A nanobody against a MaoC-like domain protein

The starting design is a 126-residue nanobody that lays its CDR3 loop along a strand of its target, a MaoC-like domain-containing protein from unclassified Chloroflexota.

Starting nanobody: QVQLVESGGGLVQAGDSLRLSCAASGRTSSVKSMAWFRQAPGKEREFVAAILLDNGETYYADSVRGRFTISKDNAKNTVNLRMNSLKSEDTAIYYCAAFPFGAVLIRRPRETLGYWGQGTQVTVSS

Target: MYFEEFSQGDKFTTRSRVVTGTDIDIFAALTGATNALFLNEEFGKKQGFRGRIAPGMLILALAVGAQYSTGLFDHIVAFLGIDKLKFLSPVYPGDTIKYNVEVIEKRETERQGRGIVVFKWVGENQEGKSVLEAEGIFLIRKREIERA

Predicted starting complex, target first:
Amino acid sequence: MYFEEFSQGDKFTTRSRVVTGTDIDIFAALTGATNALFLNEEFGKKQGFRGRIAPGMLILALAVGAQYSTGLFDHIVAFLGIDKLKFLSPVYPGDTIKYNVEVIEKRETERQGRGIVVFKWVGENQEGKSVLEAEGIFLIRKREIERA
Amino acid sequence: QVQLVESGGGLVQAGDSLRLSCAASGRTSSVKSMAWFRQAPGKEREFVAAILLDNGETYYADSVRGRFTISKDNAKNTVNLRMNSLKSEDTAIYYCAAFPFGAVLIRRPRETLGYWGQGTQVTVSS
């Protein structure tokens, strides 16, 4: 979507995605996030969880990925930042996550042809429980005017 | 560029079933999701059901889950809404919508995003 196609108050929900143990293993191997809490079922149980849990940063990465795959971000210029990030509930292998997305701010920039859109994200598991909240800040291209 | 025509509305009694259809024409290759919305007199337009066209995944408002079924007919380029166990609260104008994105639009307060039909009236009497 182009900048002009977003309006403040727009709400979207992404498709659901199962978070797997393989997802966690790949993320840990790629990033070095190899804490036993993420990799060892018995360690997770000793810490009071149902078993191993997904790293919060993986759940954040999946939020952004889910939005890229929808076409909402087809015309981004840049991902500028994340504000107010909170991890609210653990995510286990086998959980299904979807992301509720709201346009909370839309503003012009000094440079022509682009604008800023701020999205509020709430990740939600299969039980309706919030697992993540954040605000994503994007620079998005305006629709091209026909060139004479 | 995309035209949507709804059909199947009418007057029915509580407990009845009704099937709405939405035929899409024009540049339909750009459509990635389709949805039904409804608007009762004096109320805001509300989400009813949606389908993602790439994988057939469906989404429902809580008020209709288990009673309504959204489906697509690829051969006829149509999306249908089967409404079972209708209640007086289901009385509304039902709008078909088509979107160029693979996310489910839940609410748009003041602007139309995507393509919309003219709507079809469903009236459920007791």
């Amino acid at each position: 979507m182009y900048f002009e196609e977003f309006s403040q108050g727009d709400k979207f929900t992404t498709r659901s995605r199962v978070v797997t143990g393989t997802d966690i293993d790949i993320f840990a191997a790629l990033t070095g996030a190899t804490n036993a809490l993420f990799l060892n079922e018995e360690f997770g149980k000793k810490q009071g969880f149902r078993g191993r849990i997904a790293p919060g940063m993986l759940i954040l990465a999946l939020a952004v990925g889910a939005q890229y795959s929808t076409g909402l971000f087809d015309h981004i210029v840049a991902f500028l930042g994340i504000d107010k990030l909170k991890f609210l509930s653990p995510v286990y292998p086998g959980d299904t996550i979807k992301y509720n997305v709201e346009v909370i701010e839309k503003r012009e920039t000094e440079r022509q042809g682009r604008g800023i859109v701020v999205f509020k994200w709430v990740g939600e598991n299969q039980e309706g429980k919030s697992v993540l909240e954040a605000e994503g800040i994007f620079l998005i291209r305006k629709r091209e005017i026909e060139r004479a | 560029q995309v035209q949507l025509v709804e059909s199947g509305g009418g007057l029915v009694q509580a407990g009845d079933s009704l099937r709405l259809s939405c035929a899409a024409s024009g540049r339909t290759s750009s459509v990635k999701s389709m949805a039904w919305f409804r608007q009762a007199p004096g109320k805001e337009r509300e989400f009813v059901a949606a389908i993602l066209l790439d994988n057939g995944e469906t989404y429902y408002a809580d008020s209709v889950r288990g009673r309504f079924t959204i489906s697509k007919d690829n051969a006829k380029n149509t999306v249908n809404l089967r409404m079972n166990s209708l209640k007086s609260e289901d009385t509304a104008i039902y709008y078909c919508a088509a979107f160029p994105f693979g996310a489910v639009l839940i609410r748009r307060p003041r602007e139309t995003l995507g393509y919309w039909g003219q709507g079809t009236q469903v009236t459920v009497s007791s």

Numbering runs sequentially along each chain, not by an antibody scheme. CDR3 makes backbone hydrogen bonds with target Lys11, Thr13 and Thr70 and packs around target Phe12, while CDR2 meets target Arg15. Every structure and every change in binding here is predicted, not measured. Each candidate is built from, and compared with, the incumbent, the best design so far.

Q: If I introduce F101Y and P109L, does binding go down?

A: Yes, predicted binding drops. In CDR3, Phe101 nestles against target Met1, Phe12 and Leu72, and Pro109 rests on target Gly9. The candidate cannot be placed reliably. A hydroxyl in a greasy patch or a looser loop could be responsible.

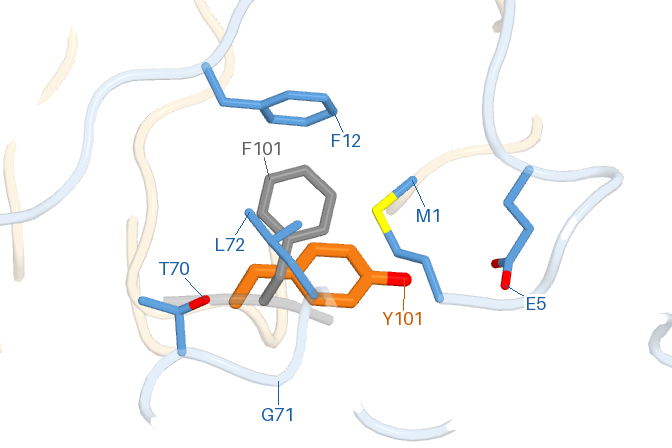
F101Y near target Met1, Phe12 and Leu72, with the old side chain gray, the new one orange and target residues blue. These views use one predicted model apiece and draw its polar contacts as dashes; some don't hold up in repeat predictions, and the text doesn't count them.

Q: True or false: the F101G candidate would outperform the incumbent in binding.

A: False, it is predicted to underperform. Its pose is uncertain, but glycine removes the ring that covers target Met1, Phe12 and Leu72, probably sacrificing hydrophobic packing.

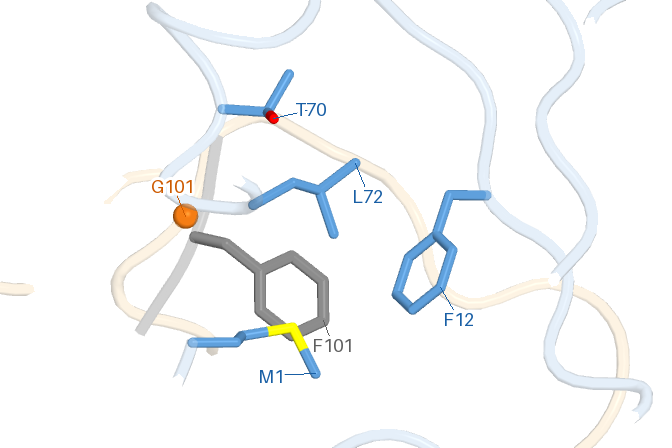
F101G beside target Met1, Phe12, Thr70 and Leu72.

Q: Does the candidate with G102P and R107A hold the target more tightly?

A: Seemingly not; its modelled grip loosens. In CDR3, Gly102 and Arg107 make backbone hydrogen bonds with target Thr70 and Lys11, respectively. Proline restricts the backbone, while alanine removes both a like charge near Lys11 and packing against it. With no dependable pose, these effects cannot be separated.

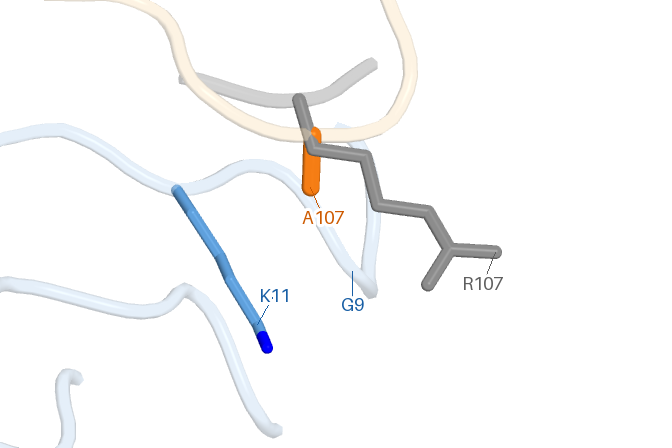
R107A near target Gly9 and Lys11.

Q: Are D54Y, E57Y and P109H together an upgrade for binding?

A: No, they are a predicted downgrade. In CDR2, Asp54 forms a salt bridge with target Arg15, and Glu57 grazes target Arg15 and Ser16. No clear pose emerges. Losing two acids near an arginine may hurt, as may replacing the proline that sits on target Gly9.

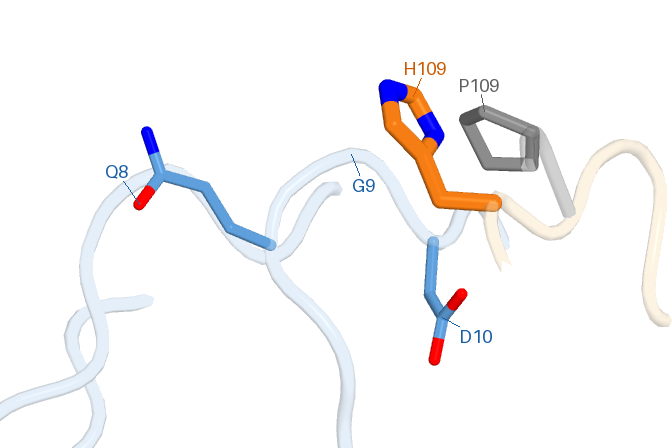
P109H near target Gln8, Gly9 and Asp10.

Q: Does the candidate with Y59D and E111Q gain or lose affinity?

A: It loses predicted affinity. CDR2's Tyr59 only brushes target Thr14, Arg15 and Ser16, and CDR3's Glu111 has no lasting partner. The new pose is unresolved, and these slim contacts do not explain the loss.

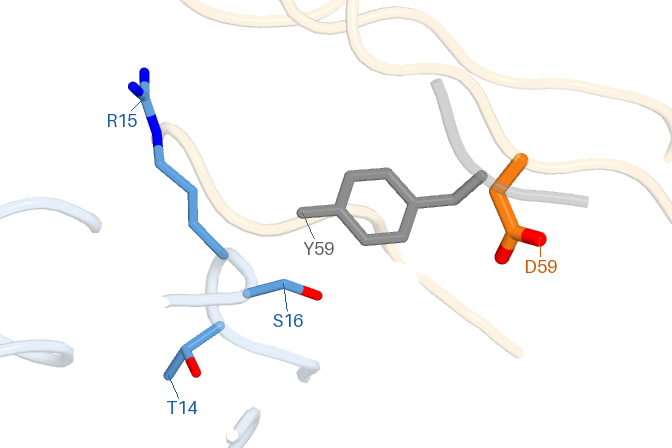
Y59D beside target Thr14, Arg15 and Ser16.

Q: If I introduce G102S, V104S and R107E, does binding go down?

A: Yes, it is expected to drop. The original residues pair through their backbones with target Thr70, Thr13 and Lys11, respectively. Glutamate near Lys11 looks attractive, but any benefit appears outweighed within this combination, which has no trustworthy pose.

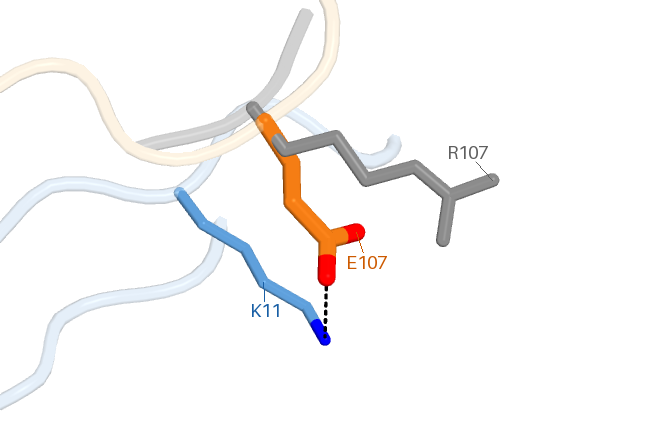
R107E beside target Lys11.

Q: True or false: the R110K candidate would bind better than the incumbent.

A: True, it is predicted to outperform it. Neither arginine nor lysine at this CDR3 position touches the target consistently, so the contacts do not explain the gain. R110K is carried forward in the new incumbent.

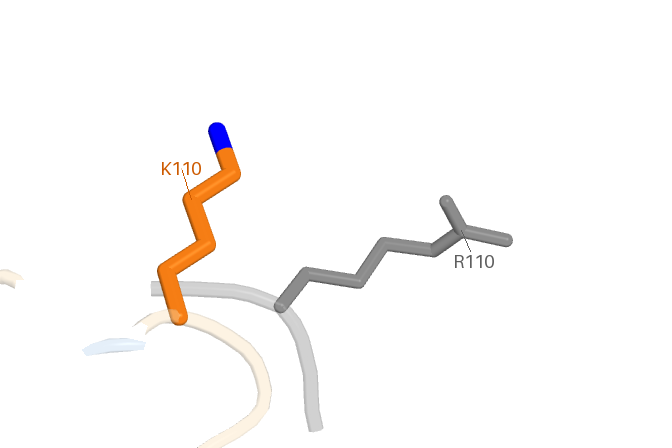
R110K, with no target residue close enough to be drawn.

Q: Does the V104L candidate hold the target more tightly?

A: Seemingly not; its predicted grip loosens sharply. Binder Val104 pairs with the backbone of target Thr13, whereas the leucine version cannot be positioned with confidence. Valine's branching near the backbone favors extended strands, so leucine may suit the present pairing less well.

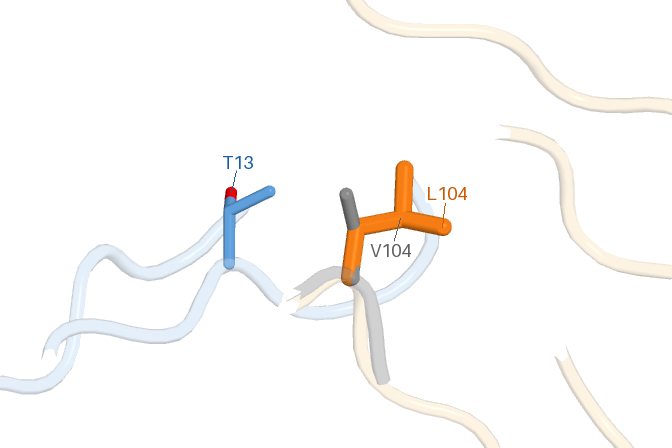
V104L beside target Thr13.

Q: Is G102P alone an upgrade for binding?

A: No, it is a large predicted downgrade. Binder Gly102 shares a backbone hydrogen bond with target Thr70. The new pose is uncertain, but proline is rigid and lacks an amide hydrogen, which this version of the loop may accommodate poorly.

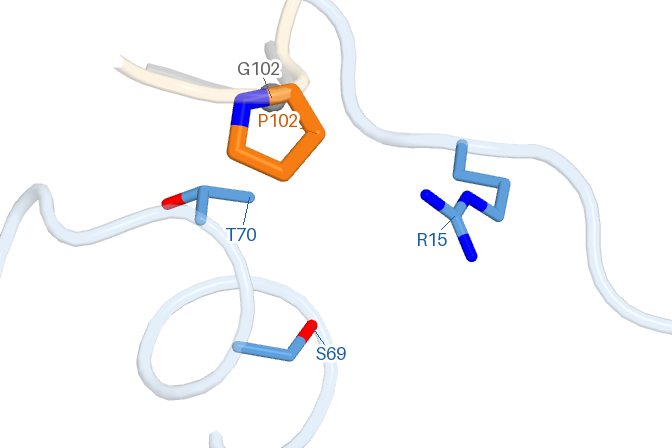
G102P near target Arg15, Ser69 and Thr70.

Q: Does the candidate with D54S, G102R and P109K gain or lose affinity?

A: It loses a great deal of predicted affinity. Serine cannot keep the salt bridge to target Arg15, arginine adds bulk and charge near target Thr70, and lysine replaces the ring lying on target Gly9. Any of these could contribute, and there is no reliable pose to consult.

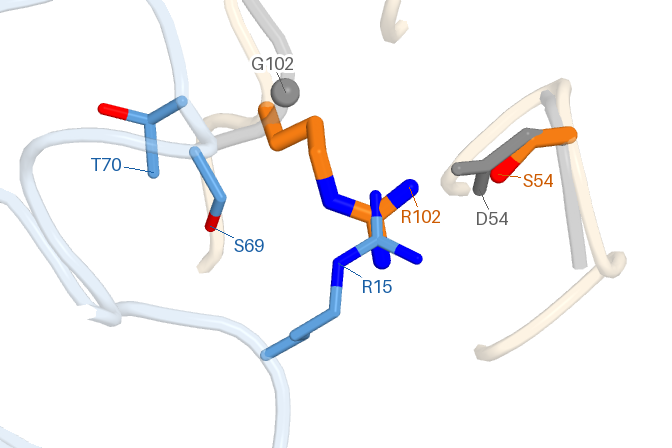
G102R and D54S, laid onto the earlier design's pose, near target Arg15, Ser69 and Thr70.

Q: If I introduce Y59F, G102T and V104Y, does binding go down?

A: Yes, computed binding drops steeply. Binder Tyr59 loses its hydroxyl at the interface rim, and the positions bonded to target Thr70 and Thr13 both grow. Crowding is plausible, though the candidate's placement is too uncertain to confirm it.

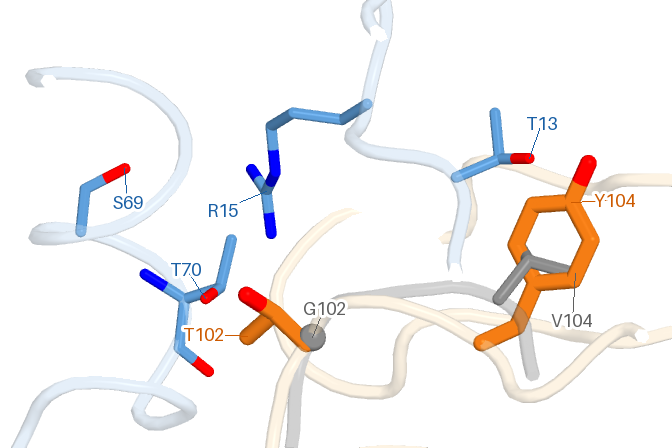
V104Y and G102T near target Thr13, Arg15, Ser69 and Thr70.

Q: True or false: the A103G candidate would outperform the incumbent in binding.

A: False, it is predicted to underperform badly. CDR3's Ala103 tucks its methyl against target Phe12, Thr70 and Leu72. The glycine version has no settled pose. Removing that methyl, with nothing else changed, may leave the patch unfilled.

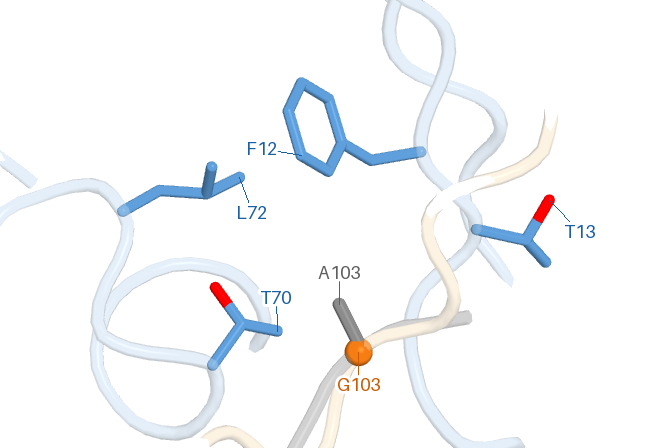
A103G near target Phe12, Thr13, Thr70 and Leu72.

Q: Does the candidate with A103G and V104L hold on more tightly?

A: Seemingly not; its predicted grip loosens, though less severely than with either substitution alone. The methyl against target Phe12 goes, and the residue paired with target Thr13 grows. The effects apparently do not add up, but no firm pose shows why.

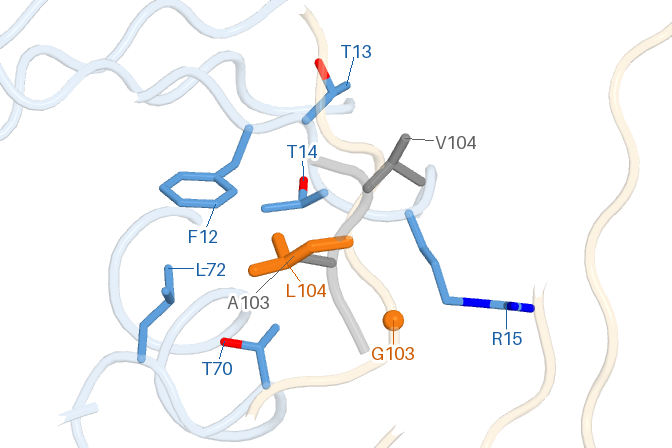
V104L and A103G near target Phe12, Thr13, Thr14, Thr70 and Leu72.

Q: Is A103G with L105V an upgrade for binding?

A: Yes, it is a large predicted upgrade, and both substitutions join R110K in the incumbent. Binder Gly103 only skims target Thr13 and Thr70, while Val105 packs against target Phe12 as leucine did. New packing joins binder Phe101 to target Thr70, binder Arg108 to target Phe12, and binder Pro109 to target Asp10, although Arg108 loses its hydrogen bond to target Ser7.

Since A103G alone fares poorly, L105V makes the difference here, but it is untested by itself. Perhaps a flexible glycine and a strand-favoring valine together let the loop settle differently.

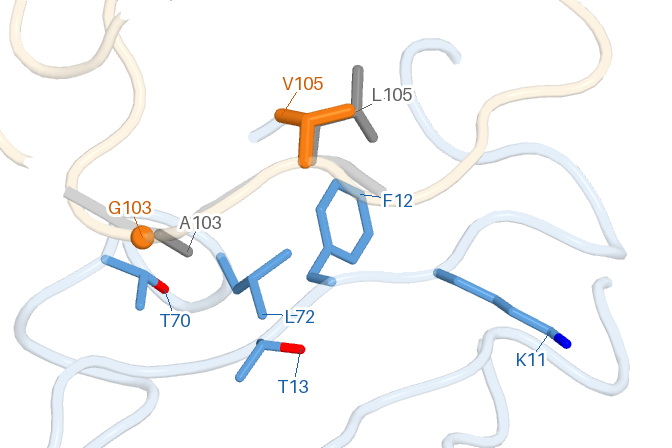
A103G and L105V near target Lys11, Phe12, Thr13, Thr70 and Leu72.

Q: Does the candidate with G102P, V104L and I106P gain or lose affinity?

A: It gains predicted affinity and becomes the incumbent. Binder Pro102 trades a backbone hydrogen bond with target Thr70 for packing. Binder Leu104 covers target Phe12, Thr14, Thr70 and Leu72, a patch that binder Phe101 now leaves. Binder Pro106 keeps isoleucine's contact with target Phe12 but gives up those with target Lys11.

The backbone bond to target Thr13 passes from binder position 104 to Val105. Binder Gly103 gains one with target Arg15, which binder Glu57 also leans against. The strand pairing seems to slip by one residue, which could explain why G102P and V104L, each harmful alone in an earlier incumbent, fit here.

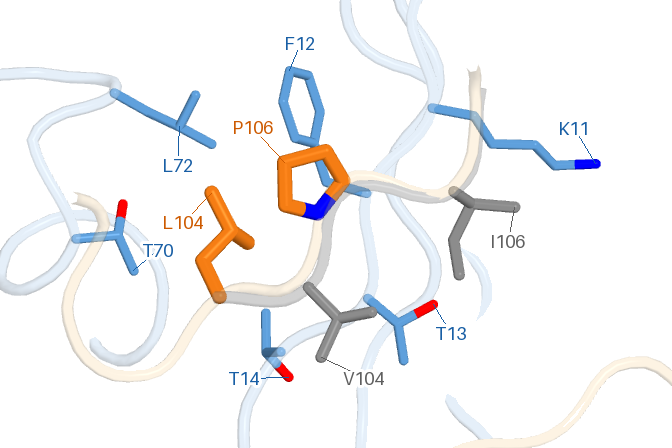
V104L and I106P near target Lys11, Phe12, Thr13, Thr14, Thr70 and Leu72.

The best design overall carries G102P, A103G, V104L, L105V, I106P and R110K. It is predicted to bind far better than the start, and its interface is modelled with confidence.

Final nanobody: QVQLVESGGGLVQAGDSLRLSCAASGRTSSVKSMAWFRQAPGKEREFVAAILLDNGETYYADSVRGRFTISKDNAKNTVNLRMNSLKSEDTAIYYCAAFPFPGLVPRRPKETLGYWGQGTQVTVSS

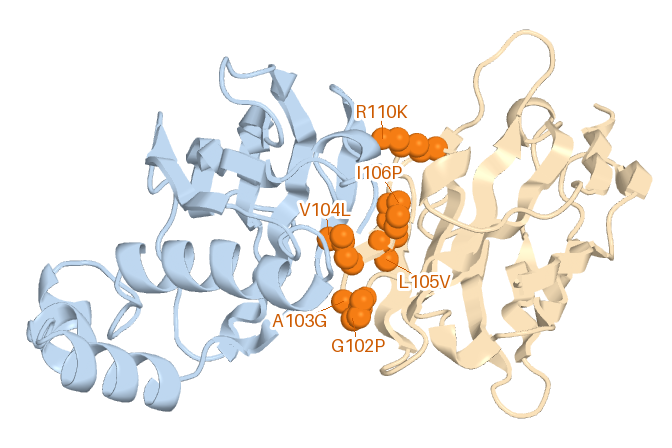
The whole final complex, with the target pale blue, the binder pale orange and side chains that differ from the start as orange spheres.

The predictions favor a CDR3 that pairs backbone to backbone with the target, here through binder Gly103, Val105 and Arg107 with target Arg15, Thr13 and Lys11, respectively. They also favor nonpolar cover for target Phe12, Thr70 and Leu72, supplied by binder Leu104 with Pro102 and Pro106 alongside, while binder Phe101 and Leu113 cover target Met1.

Around this core, the favored design is polar. Binder Asp54 offers an acid to target Arg15, with binder Leu52 packed beside it, and binder Glu57 and Tyr59 hydrogen-bond to target Ser16 and Thr14. Binder Lys110, initially without a partner, ends up offering a positive charge to target Asp10 and hydrogen bonds to target Glu5 and Ser7.

The predictions disfavor stripping the ring from binder position 101, and combinations that remove the CDR2 acids or Tyr59. Above all, they disfavor the lone substitutions tried at binder positions 102 to 104: proline, glycine and leucine suit those sites only when their neighbors change too.